Designing a minibinder against ribosome maturation factor RimM

The target is ribosome maturation factor RimM from an Acidobacteriota bacterium.

Target sequence: MSAAPAADELVVLARITKPRGNKGEVAAQDLCEDLERFAEGTVVSLRRPDGSVEPATIEWAWDHQGRLVIKFEGVASIGDAERLRGSEICIPYGDLGPAPEGEHYYVDLIGCEVLEEGTGRELGKVEAIQEPGGSLLLEIRRDGKELLVPYVPEICVAVDVAAKRITARLPEGLEDLNE

Starting binder sequence: GLEPEFIITFENEEKAEKFLKNLPLYLIKKILKLKIRERNGKINILIKAKVESPEEFYEKLRKVKR

This is the structural model for those sequences.
Amino acid sequence: MSAAPAADELVVLARITKPRGNKGEVAAQDLCEDLERFAEGTVVSLRRPDGSVEPATIEWAWDHQGRLVIKFEGVASIGDAERLRGSEICIPYGDLGPAPEGEHYYVDLIGCEVLEEGTGRELGKVEAIQEPGGSLLLEIRRDGKELLVPYVPEICVAVDVAAKRITARLPEGLEDLNE
Amino acid sequence: GLEPEFIITFENEEKAEKFLKNLPLYLIKKILKLKIRERNGKINILIKAKVESPEEFYEKLRKVKR
Repeated sequence: MSAAPAADELVVLARITKPRGNKGEVAAQDLCEDLERFAEGTVVSLRRPDGSVEPATIEWAWDHQGRLVIKFEGVASIGDAERLRGSEICIPYGDLGPAPEGEHYYVDLIGCEVLEEGTGRELGKVEAIQEPGGSLLLEIRRDGKELLVPYVPEICVAVDVAAKRITARLPEGLEDLNE
Repeated sequence: GLEPEFIITFENEEKAEKFLKNLPLYLIKKILKLKIRERNGKINILIKAKVESPEEFYEKLRKVKR
């Protein structure tokens, strides 16, 4: 069952990759493309790799080409920052708000049926999103088979999260290359 | 140089305007783009700048009178 998350379910905004500097700063992969979510004073949930969750308050952040640098209140040394490696920066789904015009949150793409443009052929249901090297790929599954579909306007030509449908224009041979 | 984007948050429009009026020229000349957004009752100023050290530039921005 691919329903939208409950309002209290955590949604990942960024993933901490490593310490950055010697005063507690961290580098993070930006997964939400909305710098205002990291504004001074914002309280977020840090979810550790072991699943434990603790609150944290953002002191400041800046972005360079999708790489965030973030300072949290109370995280003041490289040792403190090292303990955050691998943590996910999250907020509750209910705090997410509407997606920007013309965009969709990744969490809302999960569960969409992917149909081939023109034919209406069912290609599968989105079960996950992969981001190897910064490119977004929809992981869709049908009859036990996995197909990776690039999430770009040239291929995902229509996205209707309310109807749980994505229309895809597959380049010739794309299905064969995914094997 | 790097071209980082910074966010600075203000309680209200008055404080944001004071910050903008007090920006010294040596910081202004490094700014490539400035955007002002109102979100959740606060004012965010997003500044994209061309700098060698994002940390140094941000520290200087923080010191601007608000």

Every structure and binding outcome here comes from prediction, not measurement.

Round 1. Changing the binder's proline 4 to phenylalanine, phenylalanine 6 to histidine and tyrosine 58 to phenylalanine leaves it a weaker predicted binder. In the starting design, Pro4 in a loop and Phe6 in the first strand rest against target Trp62, while Tyr58 in the third helix lies on target Trp60. The variant cannot be placed reliably on the target. Disturbing the nonpolar rings around Trp62 is a plausible cause, although no substitution is tested alone. The starting design is kept.

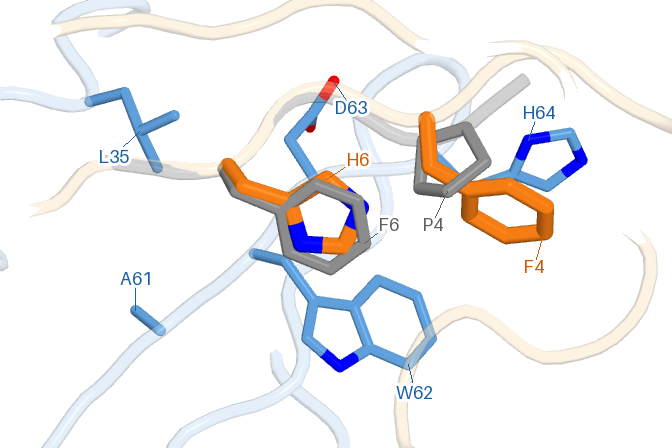
Binder proline 4 to phenylalanine and phenylalanine 6 to histidine, with old side chains in gray, new ones in orange and target residues, including Trp62 and His64, in blue. Each close-up shows one of several predicted models, with close polar atoms joined by dashes; the text counts only contacts that most of the models share.

Round 2. Should glutamate 5 to asparagine and tyrosine 58 to phenylalanine be adopted, the target is predicted to be held far more tightly. In the first strand, Asn5 keeps the backbone hydrogen bond to target Asp63 but gives up contact with target Leu35. Phe58 reaches target Trp62 as well as Trp60. Binder Arg62 also settles against Trp60, while binder Asn44 stops packing against target Glu36. Removing the hydroxyl may let the ring fit better beside the tryptophans, and removing a negative charge near Asp63 may also help. Both substitutions are carried forward.

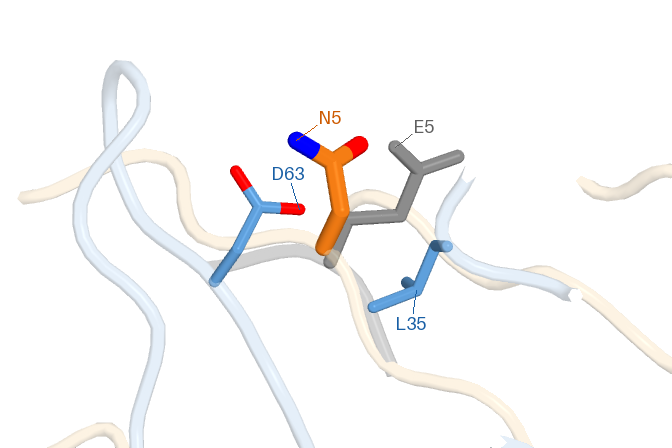
Binder glutamate 5 to asparagine, beside target Leu35 and Asp63.

Round 3. The change of glutamate 3 to proline and leucine 46 to methionine seems to hurt predicted binding badly. Glu3, in a loop, only grazes target His64, whereas Leu46 in the third strand sits against target Leu35 and Glu36. No dependable bound structure emerges for the variant. Proline may constrain the loop unfavorably, or flexible methionine may fit less well than leucine. Neither is kept.

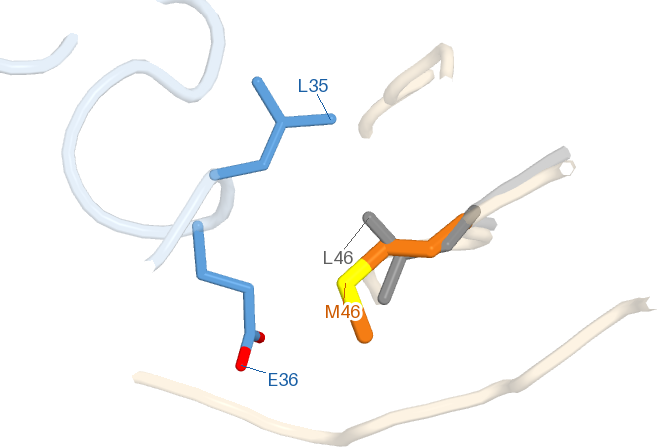
Binder leucine 46 to methionine, beside target Leu35 and Glu36.

Round 4. Here is what threonine 9 to serine, phenylalanine 58 to tyrosine and arginine 62 to histidine do to this binder: they sharply lower its predicted affinity. Thr9 in the first strand brushes target Ala39 and Glu40, and Ser9 brushes only Ala39. In the third helix, Tyr58 keeps target Trp60 but loses Trp62, and His62 trades Trp60 for a faint contact with target Glu40. Binder Leu46 also loses target Leu35. Poorer coverage of the tryptophans is a likely contributor, and the best design so far is unchanged.

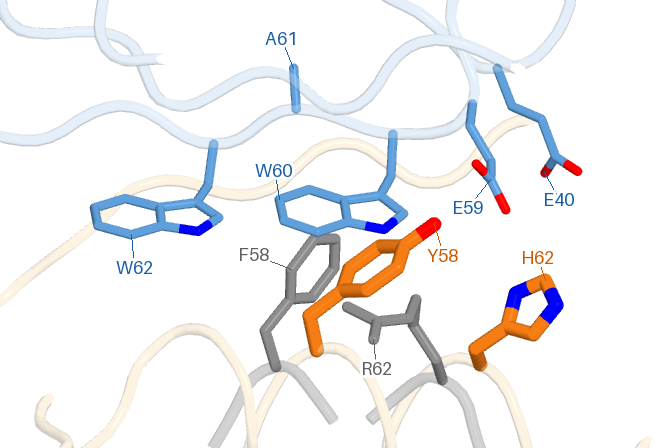
Binder phenylalanine 58 to tyrosine and arginine 62 to histidine, near target Glu40, Trp60 and Trp62.

Round 5. Adding the substitution of glutamate 55 to aspartate is expected to make binding tighter. Both residues form a salt bridge from the binder's third helix to target Arg20, but aspartate, shorter by one methylene group, lacks glutamate's contact with target Trp62. The shorter chain may lose less freedom on forming the bridge, though the contacts alone do not explain the gain. Asp55 is carried forward.

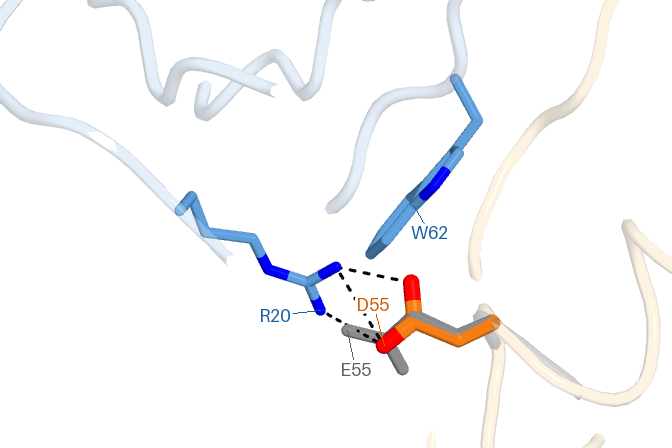
Binder glutamate 55 to aspartate, with target Arg20 and Trp62.

Round 6. The model says that proline 4 to lysine, phenylalanine 6 to valine and glutamate 59 to threonine greatly weaken the interface. Binder Pro4 and Phe6 both lie against target Trp62 beforehand, while Glu59 in the third helix has no lasting partner. The variant's position on the target is uncertain. A charged lysine and a small valine probably cover the indole ring poorly, although an effect of Thr59 cannot be excluded. The substitutions are discarded.

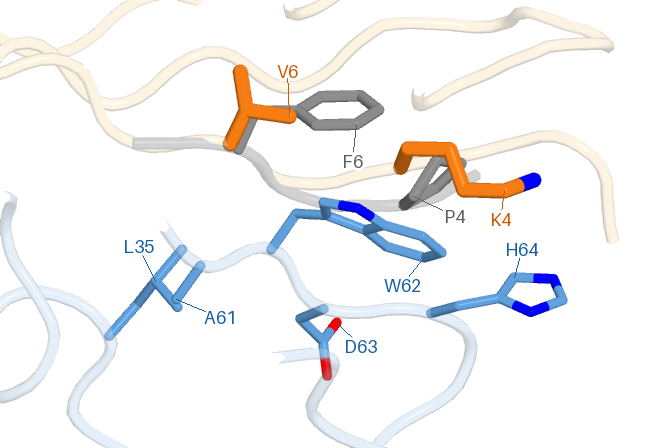
Binder proline 4 to lysine and phenylalanine 6 to valine, near target Trp62, Asp63 and His64.

Round 7. Changing asparagine 5 to tyrosine, phenylalanine 6 to isoleucine and isoleucine 7 to valine leaves the design a much weaker predicted binder. All lie in the first strand. Asn5 by now bonds to target Asp63 through both the backbone and a further hydrogen bond; Tyr5 keeps only the backbone bond and leans on target Leu35. Ile6 still meets target Trp62, but without an aromatic ring. Val7 retains target Leu35 and Ala39 and loses Glu36. Any of these losses could matter, and the variant is set aside.

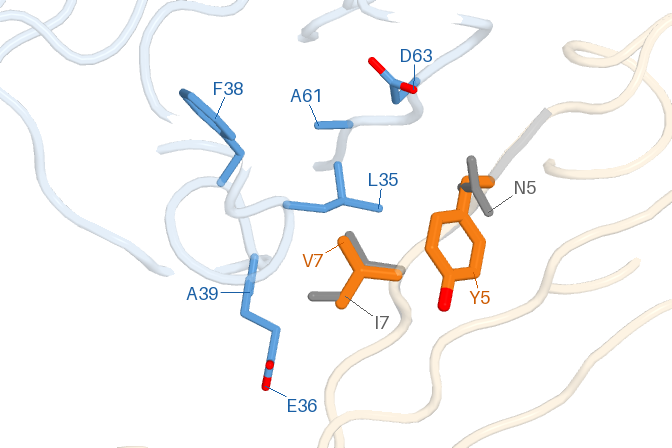
Binder isoleucine 7 to valine and asparagine 5 to tyrosine, with target Leu35, Glu36, Ala39 and Asp63.

Round 8. Should isoleucine 7 to glutamate and arginine 62 to lysine be adopted, the target is expected to be held far more weakly. Binder Ile7 nestles against target Leu35, Glu36 and Ala39, and binder Arg62 lies on target Trp60. The new contacts cannot be assigned with confidence. Glutamate would bring a negative charge into a partly nonpolar patch beside Glu36, and lysine lacks the flat guanidinium group that can lie over a ring, so either could be costly. Both are dropped.

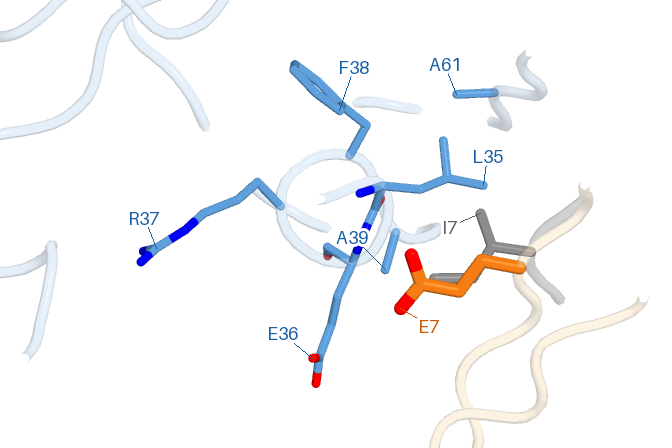
Binder isoleucine 7 to glutamate, near target Leu35, Glu36 and Ala39.

Round 9. The change of leucine 2 to arginine and phenylalanine 58 to arginine seems to hurt computed binding. In the binder's opening loop, Arg2 touches target His64 as Leu2 does. Phe58 at this stage spans target Trp60, Ala61 and Trp62, but Arg58 reaches only Trp60, and binder Arg62 loses its own contact with that ring. This suggests that the patch prefers a nonpolar ring at position 58. The best design so far stands.

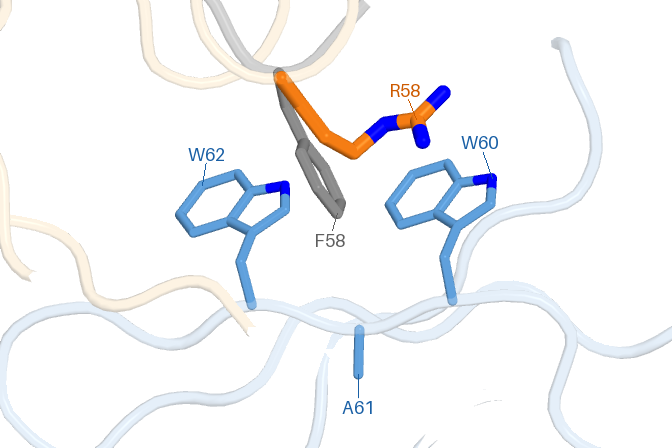
Binder phenylalanine 58 to arginine, with target Trp60, Ala61 and Trp62.

Round 10. Here is what arginine 39 to lysine, phenylalanine 58 to isoleucine and arginine 62 to tyrosine do: they lower predicted affinity. Arg39, in the binder's second strand, forms salt bridges with target Asp34 and Glu36. Lys39 loses these yet stays near the like charge of target Arg37. Ile58 keeps target Trp60 and Trp62 but not Ala61. Tyr62 stays on Trp60 and hydrogen bonds to target Glu40, which also gains a salt bridge from binder Lys65. These gains apparently fail to offset the losses, and nothing is carried forward.

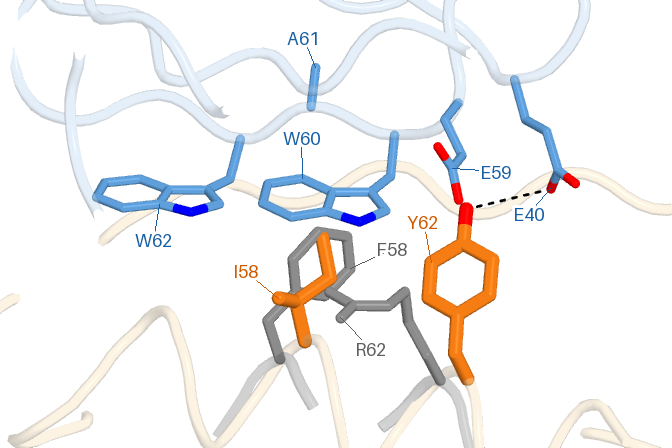
Binder phenylalanine 58 to isoleucine and arginine 62 to tyrosine, near target Glu40, Trp60 and Trp62.

Round 11. Introducing isoleucine 7 to valine, aspartate 55 to glutamate and phenylalanine 58 to tyrosine is expected to make binding much weaker. Val7 keeps isoleucine's partners this time. Glu55 still pairs with target Arg20 and touches Trp60, but approaches the negative charge of target Glu25. Tyr58 stays on Trp60 and hydrogen bonds to target Glu40 while losing Ala61 and Trp62. Binder Arg62 leaves Trp60, although binder Asn44 regains packing against target Glu36. Repulsion and poorer aromatic packing may both contribute, and the variant is discarded.

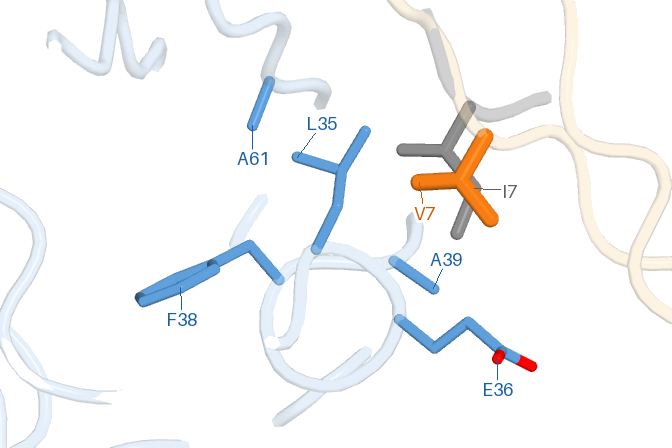
Binder isoleucine 7 to valine, beside target Leu35, Glu36 and Ala39.

Round 12. The model says that isoleucine 7 to methionine weakens the interface. Met7 meets target Leu35, Glu36 and Ala39 just as Ile7 does, and binder Pro4 gains a contact with target His64, so the contacts do not account for the decline. An unbranched, flexible chain may fill this site less snugly. Ile7 stays.

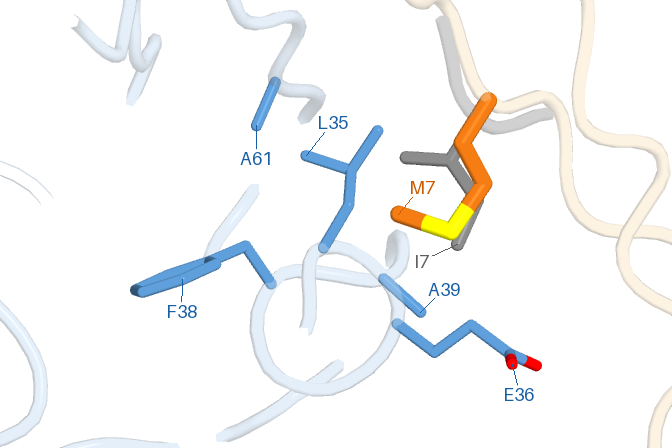
Binder isoleucine 7 to methionine, with target Leu35, Glu36 and Ala39.

Round 13. Changing arginine 62 to methionine leaves the design a far weaker predicted binder. Binder Arg62 rests on target Trp60, whereas Met62 makes no persistent contact. Because this substitution is made alone, the loss can be assigned to position 62. A cation–π interaction between arginine and the indole ring is a reasonable explanation, and Arg62 is retained.

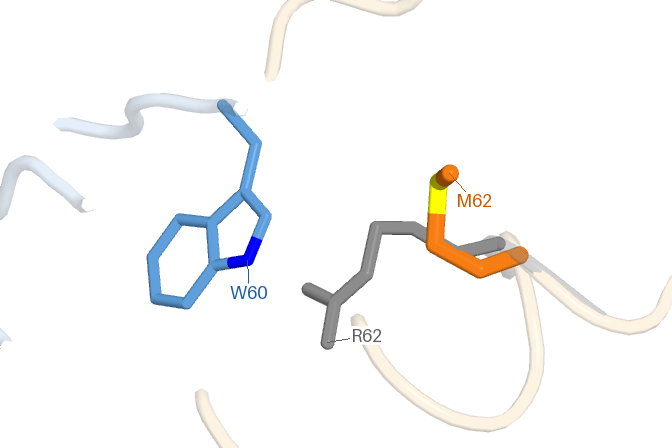
Binder arginine 62 to methionine, beside target Trp60.

Round 14. Should leucine 2 to isoleucine, isoleucine 7 to leucine and lysine 33 to glycine be adopted, the target is predicted to be held more tightly. Ile2 keeps target His64, and Leu7 keeps target Leu35, Glu36 and Ala39. Position 33, in the second strand, has no stable target contact before or after. Binder Asn44 gains packing against Glu36. Altered branching may refine the fit while preserving nonpolar bulk, but no single substitution can be credited. All three are carried forward.

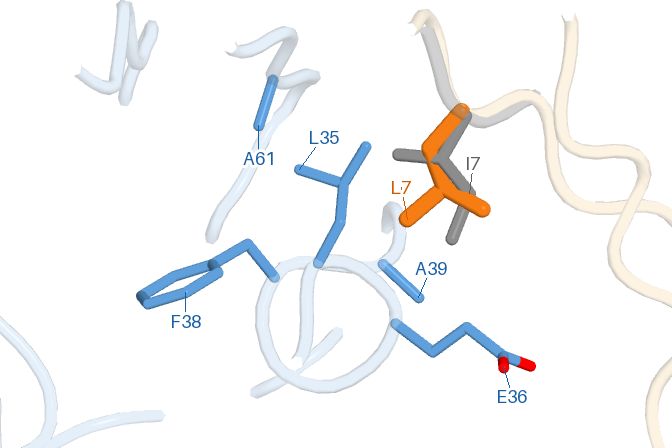
Binder isoleucine 7 to leucine, with target Leu35, Glu36, Ala39 and Ala61.

Round 15. The change of lysine 21 to glutamate and leucine 46 to isoleucine seems to help predicted binding. Neither residue at position 21, in the first helix, engages the target consistently, and Ile46 keeps target Glu36 while losing Leu35. The contacts therefore leave the gain unexplained, though isoleucine's preference for strands may steady the binder. Both substitutions are kept.

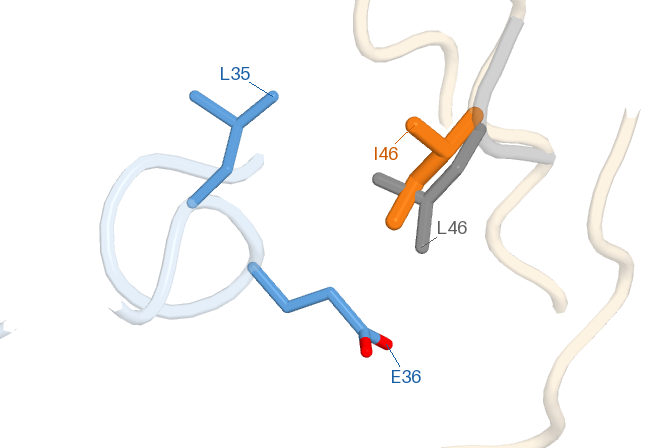
Binder leucine 46 to isoleucine, beside target Leu35 and Glu36.

The design from round 15 is the best overall, with a confidently modelled interface and far better predicted binding than the start. Its new residues are Ile2, Asn5, Leu7, Glu21, Gly33, Ile46, Asp55 and Phe58.

Final binder sequence: GIEPNFLITFENEEKAEKFLENLPLYLIKKILGLKIRERNGKINIIIKAKVESPDEFFEKLRKVKR

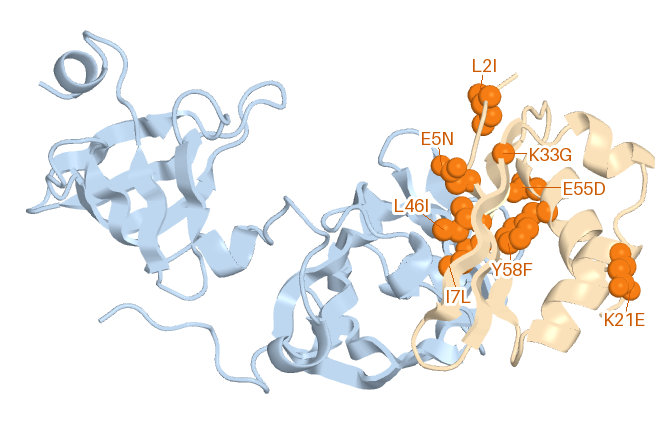
The final complex, with the target in pale blue, the binder in pale orange and side chains that differ from the start as orange spheres.

The predictions favor a binder that covers target Trp60 and Trp62. Binder Pro4, Phe6 and Pro54 set their rings against Trp62, Phe58 spans both tryptophans, and Arg62 lies on Trp60. Along the first strand, they favor backbone hydrogen bonds from Asn5 to target Asp63 and from Leu7 to target Ala61, with a branched, leucine-sized side chain at position 7 against target Leu35, Glu36 and Ala39. Binder Ile2 and Ile46 add packing against target His64 and Glu36, respectively. Complementary polar groups complete the site: binder Asp55 pairs with target Arg20, binder Arg39 with target Asp34 and Glu36, and binder Arg37 and Asn44 with Glu36.

The predictions most directly disfavor methionine at binder positions 7 and 62, and prefer aspartate to glutamate at 55, since each is tested alone. More tentatively, from combined substitutions, they argue against replacing binder Pro4, Phe6 or Arg39, putting a smaller or acidic residue at 7, or exchanging Phe58 for a polar, charged or nonaromatic side chain.